Q: Which surface does the binder cover on its target, the plasmid replication protein C C-terminal domain-containing protein from Maritimibacter? The sequences are these.
Target, possibly one domain of the full protein: MRGTNLPSNLVLSTCPEILTYAQGDIRSWHDLARLADIVRPMMGITTDVWETAMDTMGAIEASIVIAAVLERFSEIKNPGAYLRTLTIRSKERHFSSSPMVMALGRRTAA
Starting binder, an 82-residue minibinder: SKARRLARILEELRAEFISSVRGRVTSERQKRLLGKLLKIAPKLKEDAVEEAEEASEEELKEIIEKYEESLEAKKKFILSVP

Predicted starting complex, target first:
Amino acid sequence: MRGTNLPSNLVLSTCPEILTYAQGDIRSWHDLARLADIVRPMMGITTDVWETAMDTMGAIEASIVIAAVLERFSEIKNPGAYLRTLTIRSKERHFSSSPMVMALGRRTAA
Amino acid sequence: SKARRLARILEELRAEFISSVRGRVTSERQKRLLGKLLKIAPKLKEDAVEEAEEASEEELKEIIEKYEESLEAKKKFILSVP
């Protein structure tokens, strides 16, 4: 159900791009989940894919994935397919968003 | 080809999206966000065109609908920003 041990402030500091779409402060996981739900269709992620991801890994973890994918949007081919793959791995208990966020925190040298 | 036909359709949808918001996007924040959203659209088009090379006519319809839904979401979002 809750598949993350990440602090919310770490996710927000590591994934600033999604915050540029927020109209107010993001202070809770619920705020992040609401924002992710607004942003994911604009990324070409259909409702079916999104709902399956949330049902499988939980709304908070799925929202963290959206935030992380948006940071690498130009690099990730077909975000909907990508999320579907992560959802399958989550069903098999082979996925956590934590390494994804930690890798973003290290940032690729420009 | 299916890919070229799809690319034309998606570009027409993008043009319609721009036309539908142009006179209604007035604030600096709306303009900045529209710029960001327009940078997303070319990538989604490229992804869709690649997907289309092996697609049936039914699958092409689904690809178009997905792209339309993303544009509708963009329109709804941008027009909701003060």

A: It covers a mostly greasy patch with polar edges. On the target, Y21, I38, M42, M43, L70 and F73 supply the nonpolar and aromatic surface, E17 adds a negative charge, and K77 and N78 form a polar loop. The binder meets this with helices 2 and 3. From helix 2, L33, L37, I40 and L44 cover the greasy part, K36 pairs with the target's E17, and E50 pairs with the target's K77. R29, K43 and D47 reach the target's backbone with their side chains. From helix 3, F77 lies against Y21, I38 and M42, A73 meets P41, K74 meets M42 and K66 meets T46. All of this is modelled: the structures are computed, and every effect on binding comes from a computed interface score, not from an experiment.

Q: Start with E51R, in helix 2 of the binder. Does this mutation reduce the binder's affinity for the target?

A: Yes, it is predicted to reduce it, and by a large margin. E51 makes only slight contact with the target's N78, and the model finds no dependable placement for R51. A likely reason is charge: the mutation swaps a negative side chain for a positive one close to the target's K77, which is also positive. The starting design remains the template.

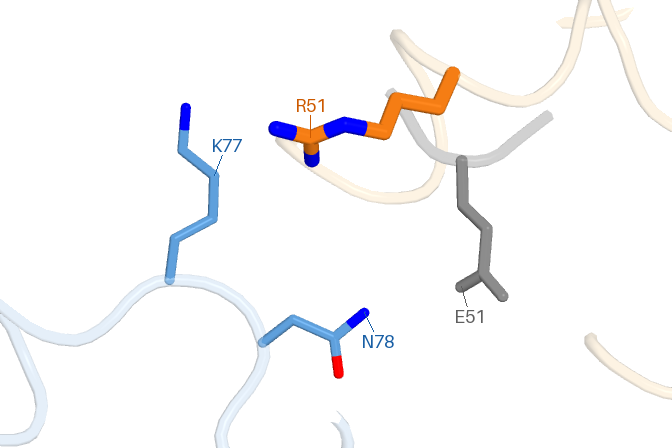
Close-up of E51R, with the variant laid onto the earlier design's pose: old side chain gray, new one orange, target residues K77 and N78 blue. Only one of the repeated predictions is pictured each time, with dashes for its possible hydrogen bonds; the description keeps to bonds found in a majority of the models.

Q: One position earlier in helix 2, would E50M be considered an affinity-maturing change?

A: No, it is predicted to erode affinity. E50 forms a salt bridge with the target's K77, whereas M50 has only slight contact with that lysine. Methionine is nonpolar and uncharged, so it probably makes a poor partner for a charged side chain. The template is unchanged.

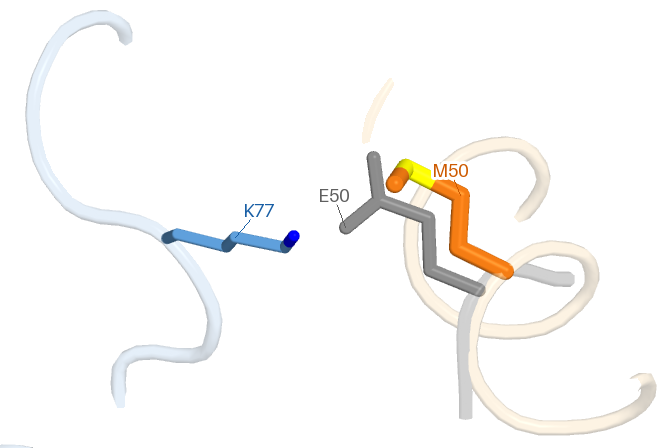
Close-up of E50M, with the target's K77 drawn.

Q: E28P is also in helix 2, nearer the start of the chain. Does it sacrifice binding strength?

A: No, predicted strength improves, so E28P is carried forward into the template. Neither E28 nor P28 has a steady contact with the target, so the interface doesn't explain the gain. Proline is rigid and often tolerated near the start of a helix, so an effect on the binder's own shape is possible, but the contacts can't confirm it.

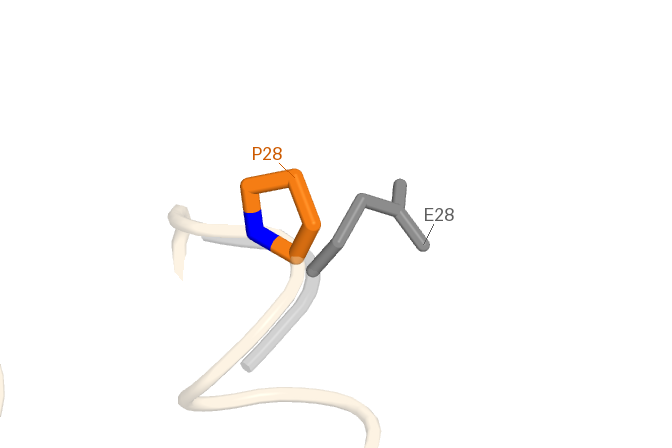
Close-up of E28P, where no target residue is close enough to be drawn.

Q: Now E50I and E51R together, on the template that carries E28P. Choose one label for the pair: beneficial, detrimental, or neutral.

A: Detrimental, and strongly so by prediction. The template has the salt bridge from E50 to the target's K77 and a light touch from E51 on N78. In the variant, neither I50 nor R51 settles into a reliable position. The pair removes two negative charges beside a target lysine and adds a positive one, which plausibly hurts, though this variant can't divide the blame. The template stays as it was.

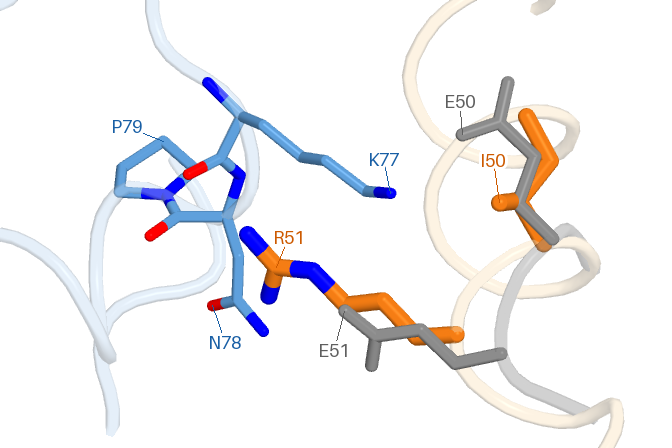
Close-up of E50I and E51R, with the variant laid onto the earlier design's pose and the target's K77, N78 and P79 drawn.

Q: S56T lies in a loop of the binder. After this mutation, does the binder bind the target more or less avidly?

A: Less avidly, according to the prediction. Neither S56 nor T56 has a steady contact with the target, and the two side chains are similar, since threonine is just a slightly larger hydroxyl residue. The contacts leave this loss unexplained. S56 stays in the template.

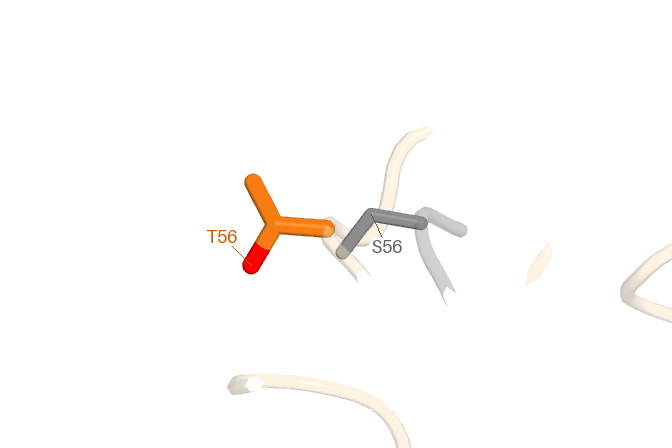
Close-up of S56T, where no target residue is close enough to be drawn.

Q: Take E51R again, this time alone on the template with P28. Does the variant retain less affinity for the target than the template?

A: Yes, it is expected to retain far less. The picture matches the one on the starting design: E51 has a marginal contact with the target's N78, and R51 has no trustworthy placement. Placing a positive charge near the target's K77 remains the simplest inference, and P28 does nothing to offset it. The template keeps E51.

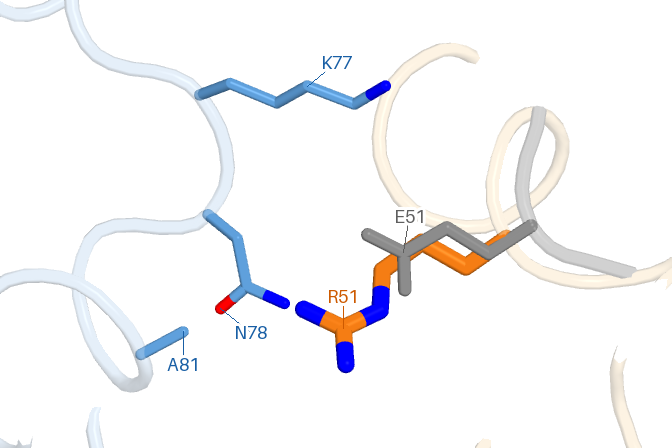
Close-up of E51R on the template with P28, with the variant laid onto the earlier design's pose and the target's K77, N78 and A81 drawn.

Q: Moving to helix 3, does A73M reduce the binder's affinity for the target?

A: Yes, the predicted reduction is large. A73 is a small side chain resting against the target's P41. M73 is longer, and the model can't place it with any confidence. That uncertainty means the contacts don't show what goes wrong. The template keeps A73.

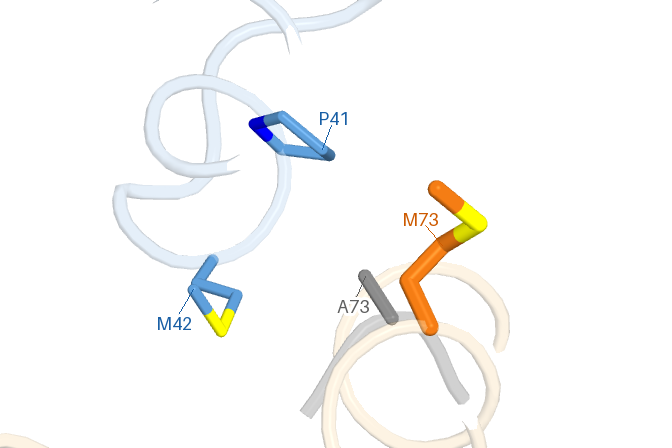
Close-up of A73M, with the variant laid onto the earlier design's pose and the target's P41 and M42 drawn.

Q: Two neighbors in helix 2 change together next: K36L and L37A. Would the pair be considered an affinity-maturing change?

A: No, it is predicted to erode affinity heavily. K36 has a salt bridge with the target's E17, a hydrogen bond to T20 and contact with Y21. L36 trades these for greasy contact with Y21, M42, L70 and F73. L37 covers Y21 and M42, while A37 only grazes M42. The whole pose shifts too, and L44 loses its contact with M43. Losing the positive charge opposite E17 is a plausible cause, but the shrinkage at 37 came with it, so neither mutation can be blamed alone. The template is kept.

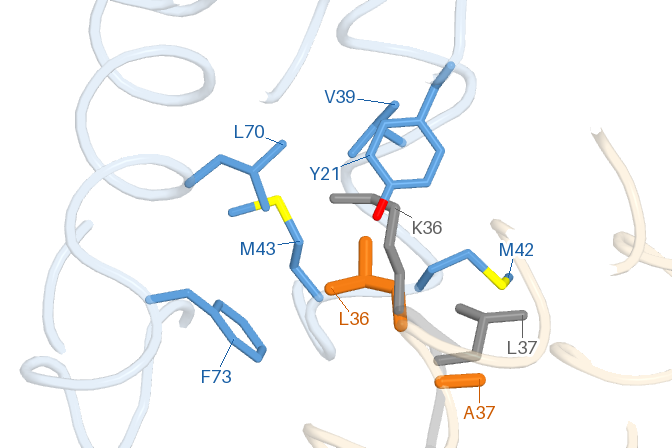
Close-up of K36L and L37A, with the old binder laid onto the new pose and the target's Y21, V39, M42, M43, L70 and F73 drawn.

Q: Helix 3 offers another pair, E69D and K74M. Does it sacrifice binding strength?

A: No, predicted strength improves, and both mutations join the template. Residue 69 has no steady target contact before or after. K74 lies against the target's M42 and hydrogen-bonds to its backbone; M74 gives up that bond but keeps the contact with M42. Elsewhere, K43 gains a hydrogen bond to the backbone of F73 and S70 gains one to the backbone of P41, while L44 loses its contact with G44. A nonpolar side chain does suit M42, but the gain belongs to the pair, since neither mutation was tried alone.

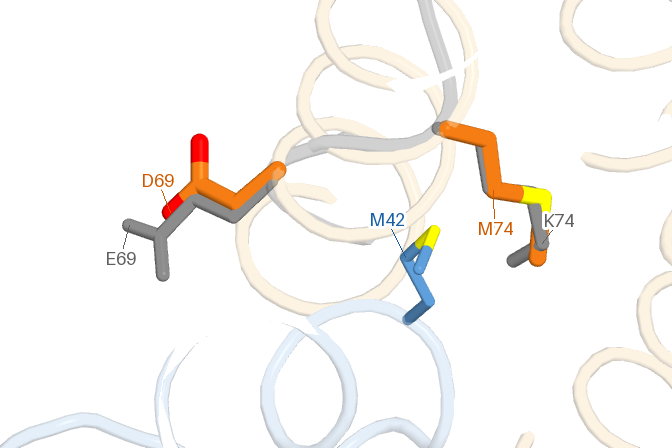
Close-up of K74M and E69D, with the target's M42 drawn.

Q: On that updated template, K36 becomes tryptophan. Choose one label for K36W: beneficial, detrimental, or neutral.

A: Detrimental, with a large predicted loss. K36 pairs with the target's E17, hydrogen-bonds to T20 and lies against Y21. W36 is left with only faint contact with all three. Tryptophan is big and aromatic but carries no charge, so it can't replace the salt bridge to E17, which probably matters here. K36 stays in the template.

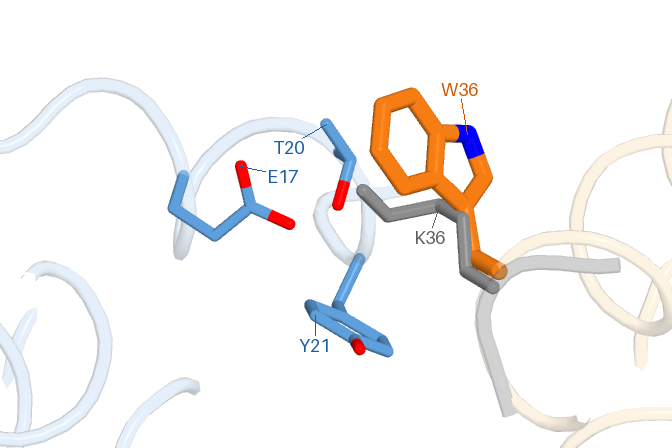
Close-up of K36W, with the target's E17, T20 and Y21 drawn.

Q: Next come L37E in helix 2 and S80W near the end of helix 3. After both mutations, does the binder bind the target more or less avidly?

A: Less avidly, by prediction. L37 covers the target's Y21 and M42, and E37 has little contact with either. S80 has a slight contact with Q23, which W80 loses. A charged side chain is a poor match for a greasy surface, so L37E is a reasonable suspect, but the two changes aren't separated. The template is unchanged.

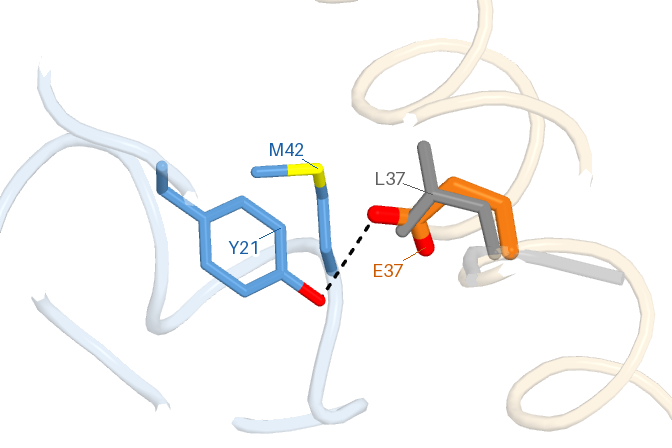
Close-up of L37E, with the target's Y21 and M42 drawn.

Q: P42S falls in the middle of helix 2. Does this variant retain less affinity for the target than the template?

A: No, it is predicted to hold more, so P42S is carried forward. Neither P42 nor S42 has a steady target contact, so any effect must be indirect. Around it, R29 gains a hydrogen bond to the backbone of T20, S70 gains one to the backbone of G44, and L44 regains contact with G44. In exchange, K36 loses its hydrogen bond to T20 and L37 loses its contact with Y21. Proline tends to disturb a helix when it sits mid-helix, so removing it may help helix 2 present its side chains, though that is only an inference.

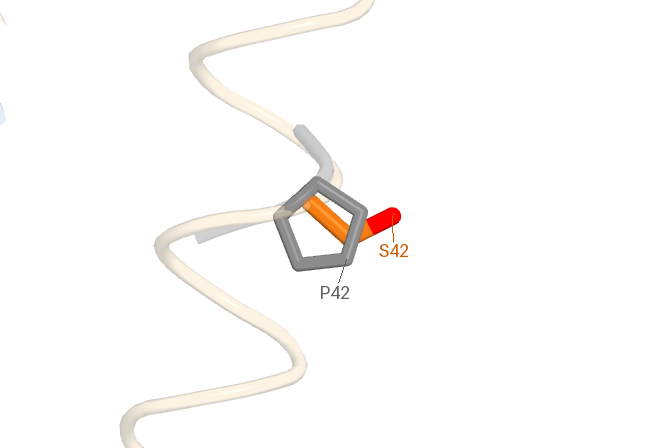
Close-up of P42S, where no target residue is close enough to be drawn.

Q: Back to the acidic pair in helix 2, now with E50D and E51G together. Do they reduce the binder's affinity for the target?

A: No, the prediction leaves it about as it is. D50 keeps the negative charge and the salt bridge with the target's K77. In this template E51 hydrogen-bonds to N78, and G51, having no side chain, loses that contact. The preserved charge at 50 may be enough to hold binding level. With no gain, the template keeps both glutamates.

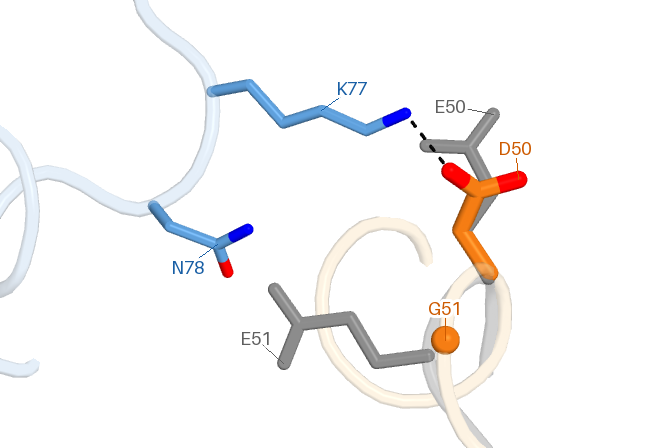
Close-up of E50D and E51G, with the target's K77 and N78 drawn.

Q: I40K in helix 2 and A73Y in helix 3 are introduced together. Would they be considered an affinity-maturing change?

A: No, predicted affinity stays roughly flat. I40 rests on the target's F73; K40 keeps that contact and adds a hydrogen bond to Y21. Y73 still meets P41, as A73 does, but S70 loses its hydrogen bond to the backbone of G44. These shifts may balance out. Y73 is well accommodated here, so size alone doesn't account for the loss seen with A73M. The template is retained.

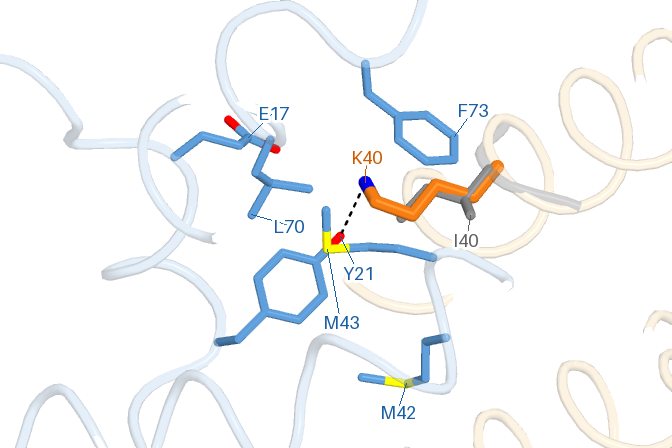
Close-up of I40K, with the target's E17, Y21, M42, M43, L70 and F73 drawn.

Q: L37W and F77R put two changes on the greasy surface at once. Does the pair sacrifice binding strength?

A: Yes, much of it is sacrificed in the prediction. Contacts alone wouldn't suggest this. W37 lies against the target's M42 and also Y21, and R77 hydrogen-bonds to the backbone of Y21 while touching Q23, I38 and M42. However, R29 and S70 each lose a hydrogen bond to the target's backbone, to T20 and G44 respectively. Putting a charged side chain in place of an aromatic one on a nonpolar surface is a plausible cost, but L37W shares the blame. The template keeps L37 and F77.

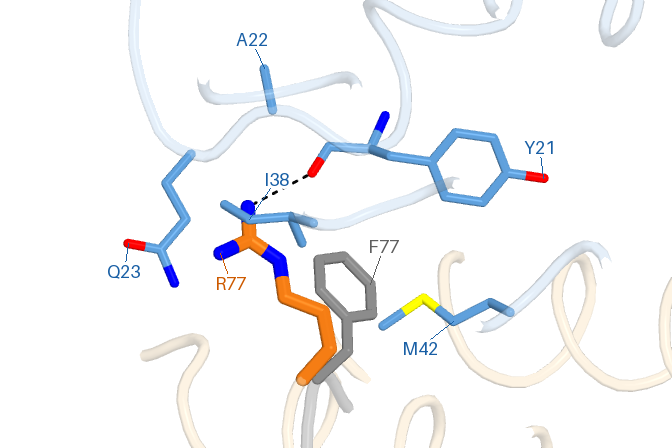
Close-up of F77R, with the target's Y21, A22, Q23, I38 and M42 drawn.

Q: F77Y changes the same helix 3 position by itself. Choose one label: beneficial, detrimental, or neutral.

A: Neutral, by prediction. Y77 keeps all of F77's contacts with the target's Y21, I38 and M42, and adds a hydrogen bond to the backbone of Y21. The aromatic ring is preserved, which probably explains why nothing is lost, while the extra bond brings no visible benefit. F77 stays.

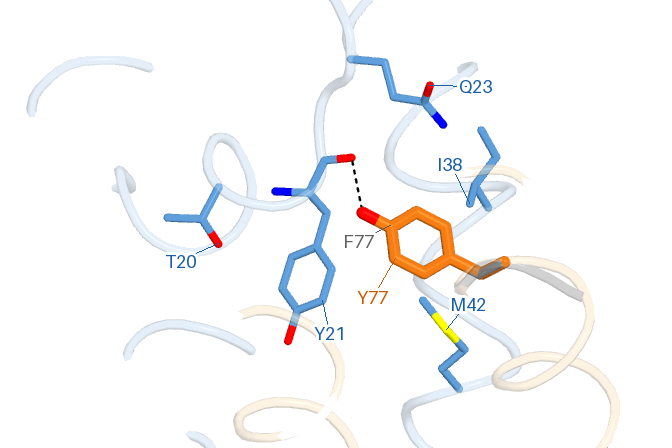
Close-up of F77Y, with the target's T20, Y21, Q23, I38 and M42 drawn.

Q: At the edge of the interface, in helix 3, K66L swaps a charge for a greasy side chain. After it, does the binder bind the target more or less avidly?

A: Apparently neither; predicted binding looks unchanged. K66 rests against the target's T46, and L66 does the same while also reaching G44. K66 has no charged partner on the target, so losing its charge probably costs little. The template keeps K66.

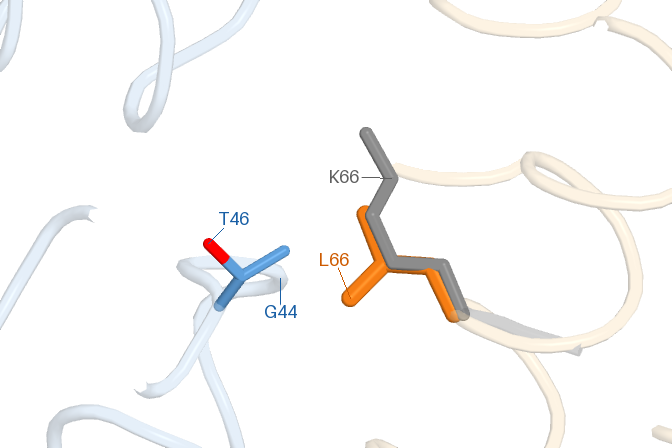
Close-up of K66L, with the target's G44 and T46 drawn.

Q: E50Q in helix 2 is paired with M74L in helix 3. Does this variant retain less affinity for the target than the template?

A: No, it is predicted to retain about the same. Q50 loses the salt bridge and has only slight contact with the target's K77. L74 covers M42 as M74 does, one nonpolar side chain for another. Elsewhere, A73 gains contact with M42, while R29 loses its hydrogen bond to the backbone of T20, K36 its contact with T20, and L37 its contact with M42. Glutamine is at least still polar, which may soften the loss at 50, but the pairing leaves that open. The template stands.

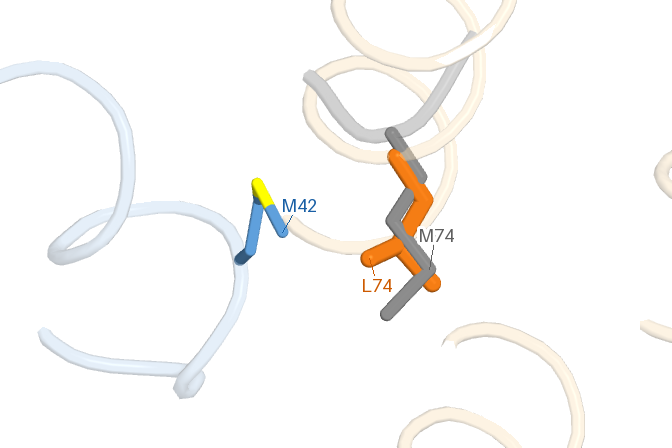
Close-up of M74L, with the target's M42 drawn.

Q: L37I is a subtle change in helix 2. Does it reduce the binder's affinity for the target?

A: No, the prediction leaves it essentially as is. I37 lies against the target's M42 just as L37 does, which fits two nonpolar side chains of equal size. D47 loses its hydrogen bond to the backbone of N78, with no clear effect on the outcome. L37 remains.

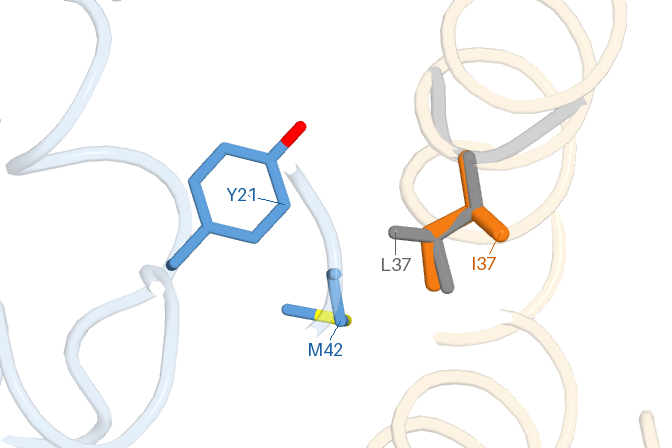
Close-up of L37I, with the target's Y21 and M42 drawn.

Q: Which design is the overall best, then?

A: It is the template that carries E28P, E69D, K74M and P42S, and its predicted binding is far stronger than that of the starting design. Only position 74 among these touches the target steadily.
Final binder: SKARRLARILEELRAEFISSVRGRVTSPRQKRLLGKLLKIASKLKEDAVEEAEEASEEELKEIIEKYEDSLEAMKKFILSVP

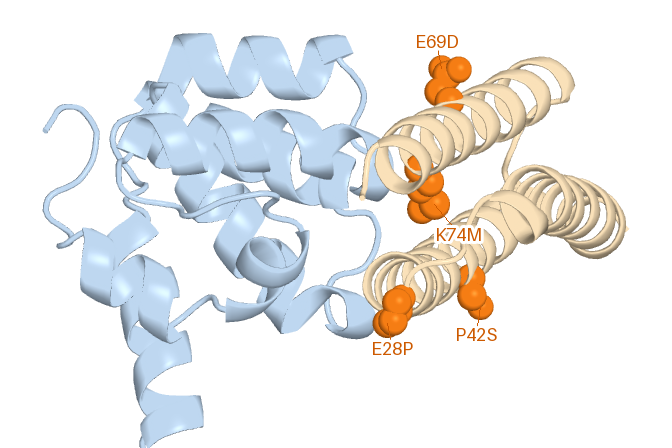
The whole final complex, with the target pale blue, the binder pale orange and the side chains that differ from the start shown as orange spheres.

Q: What does this target want from a binder?

A: The predictions favor a greasy center with charges matched at its edges. At 36, they favor lysine facing the target's E17: tryptophan alone costs a lot, and leucine fails alongside L37A. At 37, leucine or isoleucine serves against M42, while alanine, glutamate and tryptophan appear only in losing pairs, so their individual effects are uncertain. At 77, an aromatic side chain suits Y21, I38 and M42, with phenylalanine and tyrosine equivalent; arginine is suspect, though it was tried only with L37W.

Near the target's K77, a positive charge at 51 is the clearest thing to avoid, while glycine there is tolerated alongside E50D. Position 50 seems to prefer an acidic or at least polar side chain: methionine alone is worse, aspartate holds level alongside E51G, and glutamine does so alongside M74L. At 74, methionine or leucine suits M42, although the gain from K74M can't be separated from E69D. At 73, alanine is safe and methionine is not, while tyrosine is tolerated together with I40K. Position 66 accepts lysine or leucine.

R29, L33, K43, L44, D47 and S70 also contribute contacts in the final model, but no mutation tests them. Finally, positions away from the target count too: E28P and P42S each help, and S56T hurts, without any direct contact to explain it.